# Mutating a minibinder against a glutaredoxin-like protein

The target was a glutaredoxin-like protein from Percomorphaceae: MFFLKTFLLCEPASLQLLRLCSTSTLPILTLFTKDPCPLCDDAKEVLELFKHRQVDISLPENRVWLDRYRWDIPVFHWNGQLVMKHRVDVPLLDRLLKDAEAPRT

The starting design was a 77-residue minibinder: SKSEAELKAEFERLGDAAMMKFVERIMELKKKAKKDPKAKEEVEELKKDSIGFMRSMSYLHNQGDYEAGIAKAKANL

Here is the predicted structure of the unmutated complex.
Amino acid sequence: MFFLKTFLLCEPASLQLLRLCSTSTLPILTLFTKDPCPLCDDAKEVLELFKHRQVDISLPENRVWLDRYRWDIPVFHWNGQLVMKHRVDVPLLDRLLKDAEAPRT
Amino acid sequence: SKSEAELKAEFERLGDAAMMKFVERIMELKKKAKKDPKAKEEVEELKKDSIGFMRSMSYLHNQGDYEAGIAKAKANL
């Protein structure tokens, strides 16, 4: 079960990406979103070609996230840390992606 | 007088209603923007206004100033 989830978070489209997944923490960009939300729709368009998770804060199981982020959506976590609110900061996202490709030291 | 819990619930209810008004206005204006570059610019300005509203509501919520948040939400209905 857990190994399958880990494997599903890493797209097997590139041997480079597979090696990064096997040697480091999962590349986890999480979008906290709700419908209807035009700003959330904009974020999804920007992120269309980037692997990410979506958390619908309106679902009952996500009530903690609704209470926390109701007035902040769309909200973005990178490796579990809040990095952006309301809009994708494209320069920041590019830096995060490049840092994730670098060897860890 | 209303309790803190009642004020918080009213804050959330009116805040959600005001956000829905922003959503409805943005979606309506986007339909017009398909043919009109000026309307496209207006969509972006309205999105910026909605961000400002959300930031104000987030701040007032964190301060527990529910009466100010209720007033702000009513001004945007």

The site combined the target's helical residues P38, L39 and D42 with loop residues including P36, R70, W71, H86 and R87. From binder helix 1, F11 and M19 lay against target W71, E12 and D16 formed salt bridges with target R70, and M20, V23 and I26 covered the target prolines. From binder helix 2, E44 paired with target R87 and K47 with target D42, while I51, M54, R55 and M57 spread across the target's L39, W71, H86 and R87.

Every structure and outcome here reflects a prediction model's reading of the interface, and none was measured in a lab. Each candidate was built from, and compared with, the best design so far, which I call the reference. All mutations were in the binder.

## Candidate 1: K47L

For K47L, the model expected binding to fall sharply. On helix 2, the lysine had rested against target L39 and formed a salt bridge with target D42. The variant could not be placed confidently. Leucine offers hydrocarbon but no charge, so the missing ion pair is a plausible cause.

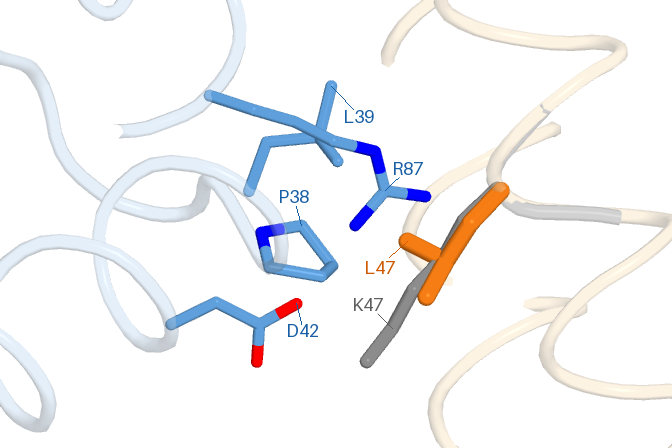
K47L laid onto the earlier pose near target P38, L39, D42 and R87, with the old side chain gray, the new one orange and target residues blue. Here and below, any dashes link polar atoms that lie close in one sampled model; the text goes by what most predictions agree on, which may be fewer bonds.

## Candidate 2: I51Y

In the I51Y variant, predicted recognition of the target was far poorer than in the reference. Binder I51, on helix 2, had touched target L39, H86 and R87, and tyrosine lost R87. Binder M19 also came off target W71, and binder M54 off target H86, suggesting that the bulky ring disturbed the wider fit.

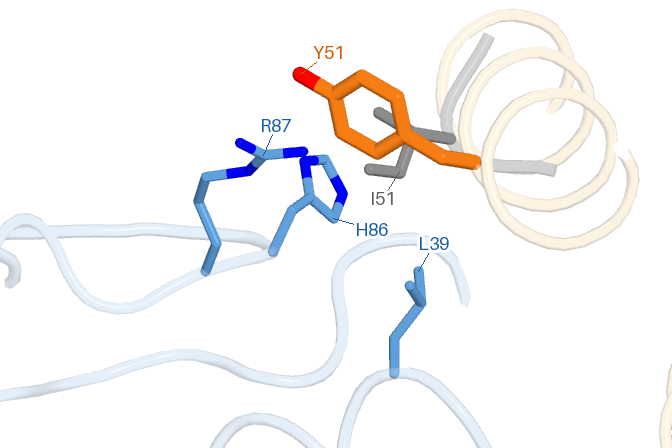
I51Y with target L39, H86 and R87.

## Candidate 3: I51V

Next came I51V, and the predicted call was reduced binding. Valine keeps isoleucine's beta branch but is one carbon smaller. It still met target L39 and H86 but no longer touched R87, so the missing carbon may have supplied useful reach.

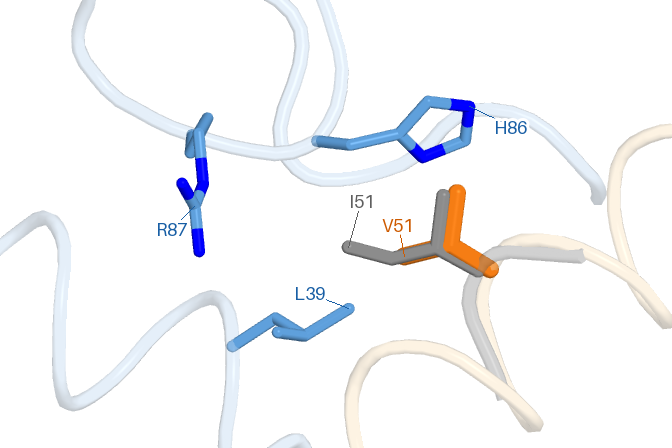
I51V beside target L39, H86 and R87.

## Candidate 4: D16A

Given D16A, the model expected greatly diminished binding. The aspartate on helix 1 had formed a salt bridge with target R70, which alanine cannot do, and no reliable arrangement of the complex emerged. Binder E12 was apparently not enough to hold that arginine alone.

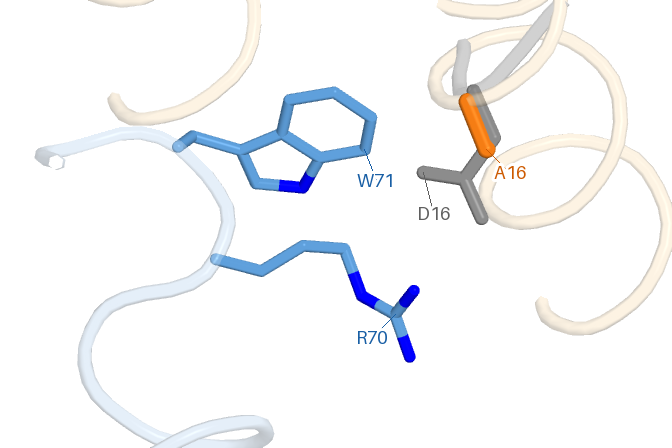
D16A laid onto the earlier pose, with target R70 and W71.

## Candidate 5: I51H

The predicted consequence of I51H was much worse binding. A flat, polar ring replaced the aliphatic side chain that had nestled among target L39, H86 and R87. The model found no convincing placement, so a mismatch in shape or polarity can only be inferred.

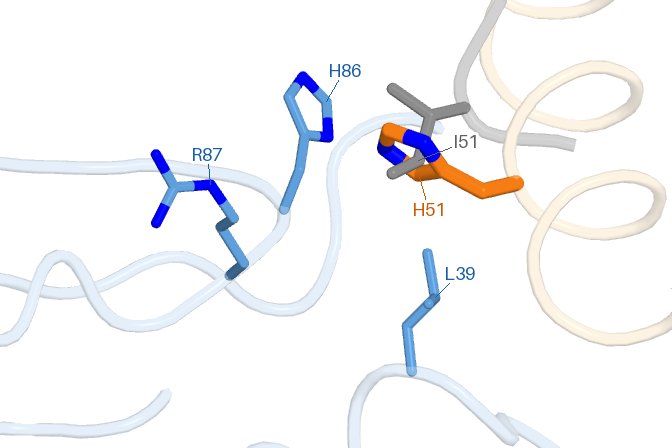
I51H with target L39, H86 and R87.

## Candidate 6: R55Y

For R55Y, binding was expected to drop steeply. The arginine on helix 2 had leaned against target H86, and with tyrosine the binder's position became uncertain. A rigid ring may fit poorly where a flexible chain lay, though that contact hardly explains so large a loss.

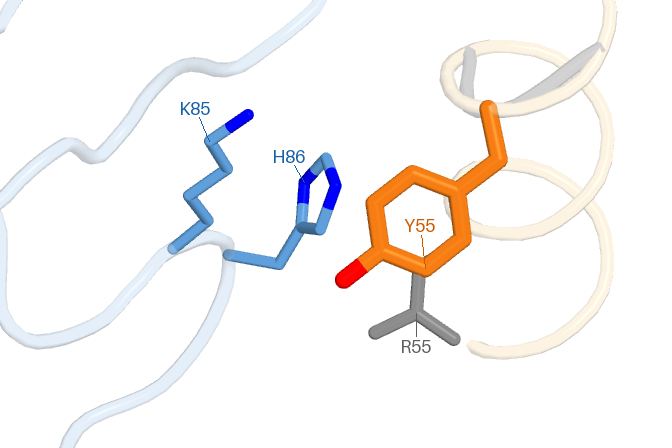
R55Y laid onto the earlier pose, near target K85 and H86.

## Candidate 7: M19L

With M19L, modelled recognition was much poorer than the reference's. The methionine on helix 1 had lain against target W71, and the variant gave no dependable pose. Both side chains are hydrophobic, which points to shape: branched leucine may not fit the space that a slender methionine occupied.

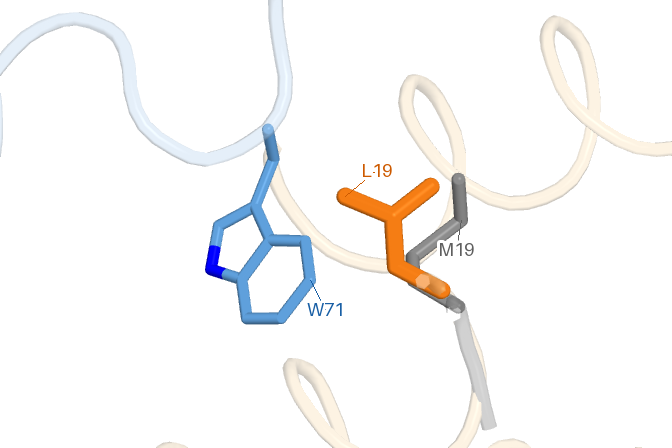
M19L laid onto the earlier pose, beside target W71.

## Candidate 8: I51L

The call on I51L was a large reduction in predicted binding. Leucine kept target L39 and H86 but lost R87. As with tyrosine, binder M19 left target W71 and binder M54 left target H86. Since leucine and isoleucine are isomers, the position of the branch seemed to matter here even at equal size.

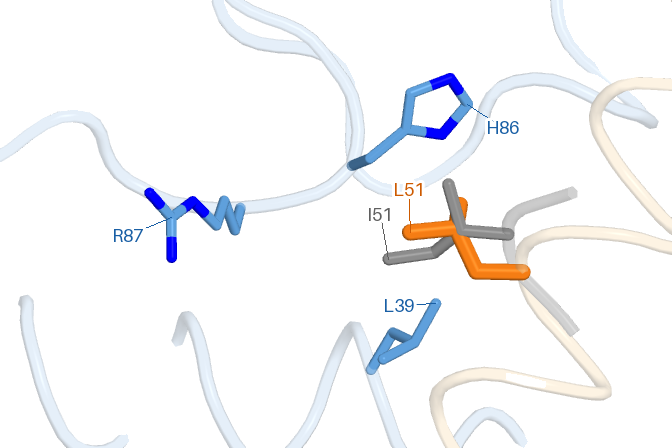
I51L among target L39, H86 and R87.

## Candidate 9: M57Y

Given M57Y, the model expected diminished binding. This helix 2 position lay against target W71 with either side chain, and binder H61 now settled against that tryptophan too. The contacts do not explain the decline, but they show that added contact need not mean a better design.

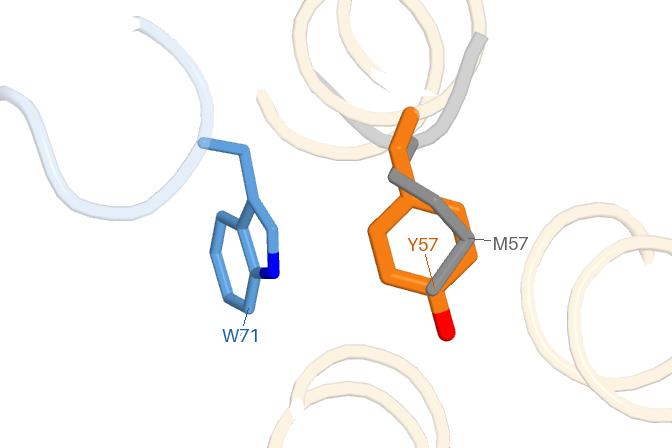
M57Y beside target W71.

## Candidate 10: D16Q

D16Q made predicted binding much worse. The aspartate's salt bridge with target R70 disappeared and the binder adopted a different pose, in which glutamine touched target F3 and hydrogen-bonded to target D94, including its backbone. A polar but neutral side chain apparently could not anchor the original arrangement.

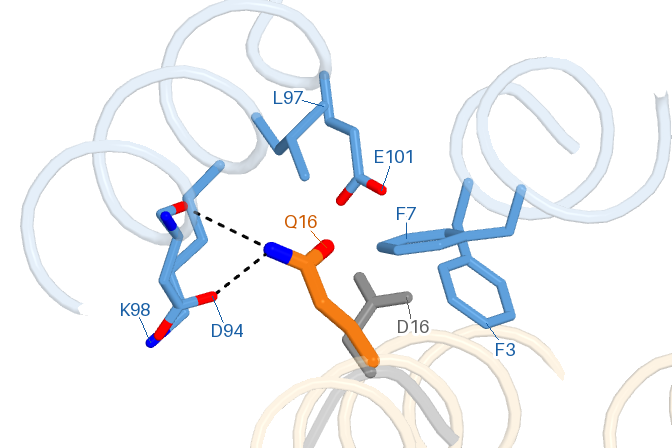
D16Q with the old binder laid onto the new pose, near target F3, F7, D94, L97, K98 and E101.

## Candidate 11: H61N

For H61N, the model expected binding to rise, and this candidate became the reference. Position 61, on helix 2, only grazed target W71 before and after, while binder M19 lost its contact with that ring. A smaller polar residue may be easier to accommodate at this edge, but the contacts offer no clear explanation.

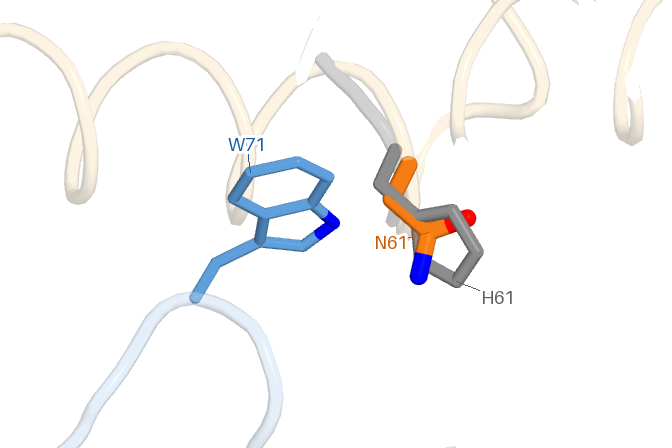
H61N near target W71.

## Candidate 12: D16Q

When D16Q was added to the H61N reference, predicted recognition was far poorer. The binder again changed pose, trading the salt bridge with target R70 for contact with target F3 and hydrogen bonds to target D94. Together with the alanine result, this suggested a need for negative charge at binder position 16.

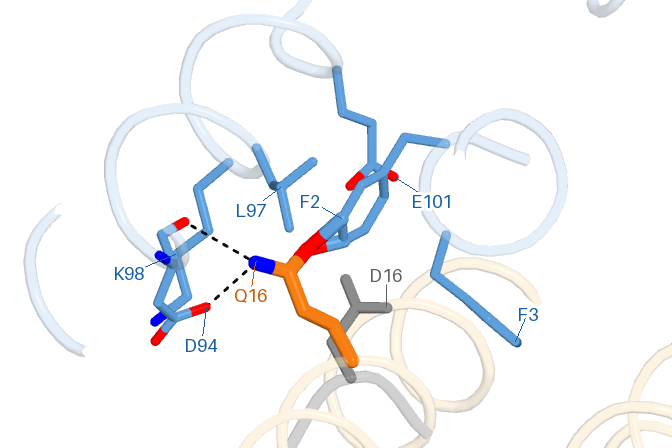
D16Q with the old binder laid onto the new pose, near target F2, F3, D94, L97, K98 and E101.

## Candidate 13: M54L

Next was M54L, with a predicted call of greatly reduced binding. The methionine on helix 2 had spanned target W71 and H86, and with leucine the model could not settle on a complex. Reaching both loop residues may require a long, flexible side chain.

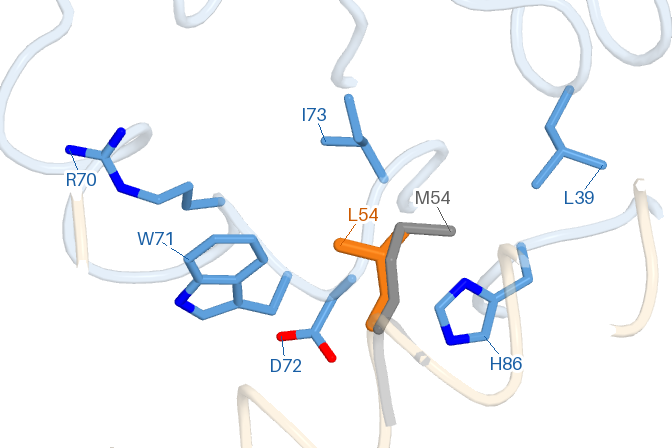
M54L laid onto the earlier pose, with target L39, R70, W71, D72, I73 and H86.

## Candidate 14: M54V

Given M54V, expected binding was severely diminished. Here too, no trustworthy pose emerged. Valine is shorter than leucine and less favorable in a helix, so the result fit the idea that methionine's reach between target W71 and H86 mattered.

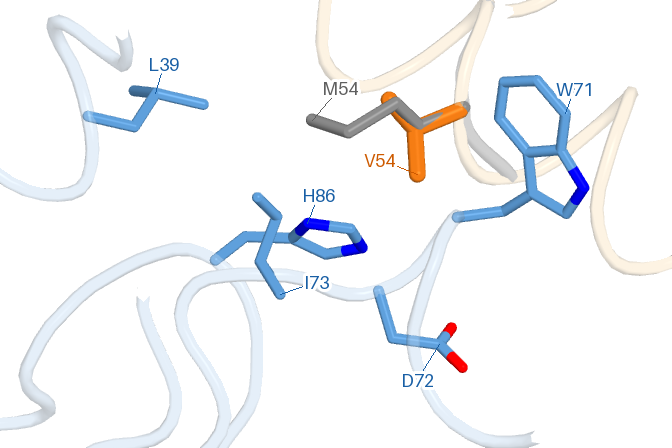
M54V laid onto the earlier pose, with target L39, W71, D72, I73 and H86.

## Candidate 15: V23T

The computed consequence of V23T was improved binding, so it joined H61N in the reference. Threonine resembles valine in shape and kept this helix 1 position against target P36 and P38. Elsewhere, binder E12 no longer sat close to the similarly charged target D67. Relief of that repulsion may have helped, though how the new hydroxyl would cause it was unclear.

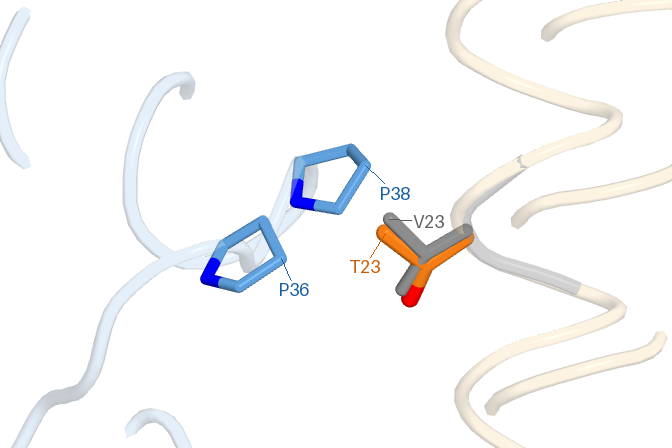
V23T with target P36 and P38.

## Candidate 16: I51Q

For I51Q, the model expected a large fall in binding. Glutamine retained target L39 and H86 but lost isoleucine's contact with R87. Binder E44 also lost its salt bridge to that arginine, and binder M54 came off target H86. A flexible amide seemed unable to support its neighbors as isoleucine had.

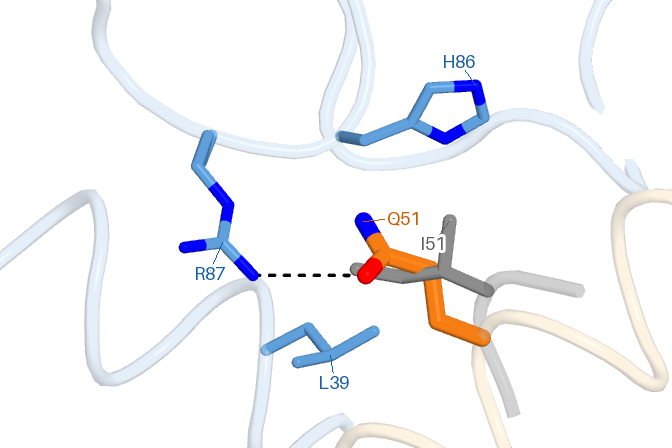
I51Q beside target L39, H86 and R87.

## Candidate 17: M57L

In the M57L variant, predicted recognition about equalled that of the reference, which kept its methionine. Leucine preserved the contact with target W71. Considering the poorer tyrosine result, this position appeared to suit a medium-sized, nonaromatic hydrophobic side chain.

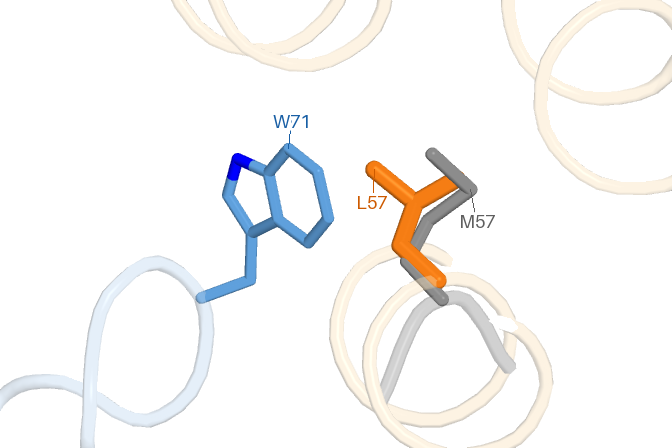
M57L with target W71.

## Candidate 18: F11D

The predicted call on F11D was reduced binding, and the mutation was not kept. The phenylalanine on helix 1 had rested against target W71, whereas aspartate made no consistent target contact. Binder E12 also returned to the vicinity of target D67. Both lost packing and renewed repulsion may have contributed.

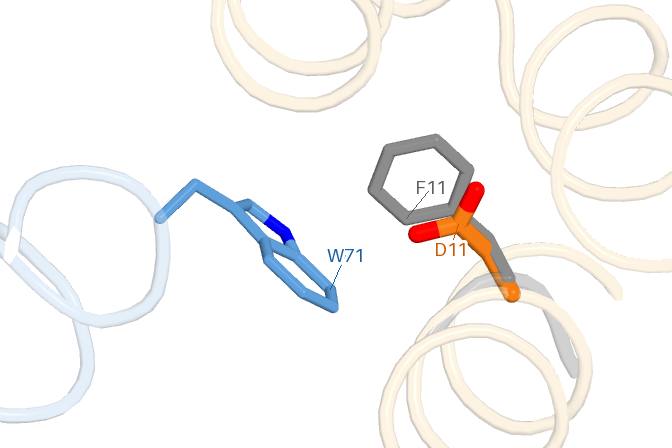
F11D near target W71.

## The resulting design and what the target wants

The best design carried H61N and V23T and was predicted to bind far better than the start: SKSEAELKAEFERLGDAAMMKFTERIMELKKKAKKDPKAKEEVEELKKDSIGFMRSMSYLNNQGDYEAGIAKAKANL

Its interface was modelled with confidence and retained the starting packing and salt bridges, except for binder M19 against target W71. In this complex, binder S58 also hydrogen-bonded to target D72, and binder N61 lay against target W71.

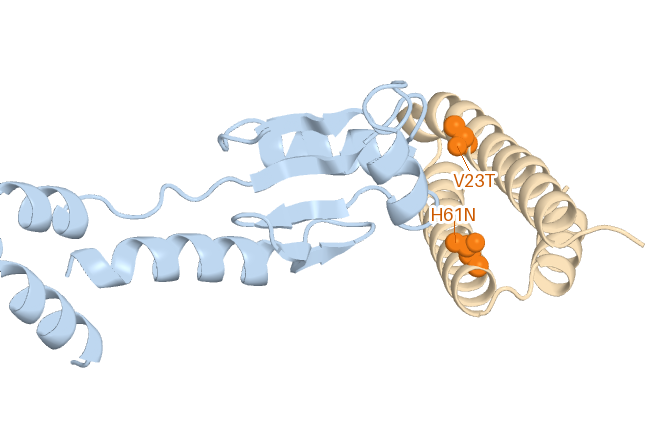
The whole final complex, with the target pale blue, the binder pale orange and the side chains changed by V23T and H61N as orange spheres.

The predictions favored closely fitted hydrophobic side chains flanked by complementary charges. On the binder, that meant isoleucine at 51 against target L39, H86 and R87, methionine at 54 between target W71 and H86, and phenylalanine at 11 with methionine or leucine at 57 around target W71. Binder D16 supplied the negative charge for target R70, and binder K47 the positive charge for target D42. Binder M19 and R55 were also worth keeping, though each faced only one alternative and M19's direct contact appeared dispensable.

The predicted gains came from small polar residues on the binder: threonine at 23 beside the target prolines and asparagine at 61 beside target W71. The changes to avoid, by these predictions, were neutralizing binder positions 16 or 47, putting aspartate at 11 or tyrosine at 55 or 57, and reshaping 19, 51 or 54, even with a seemingly conservative leucine.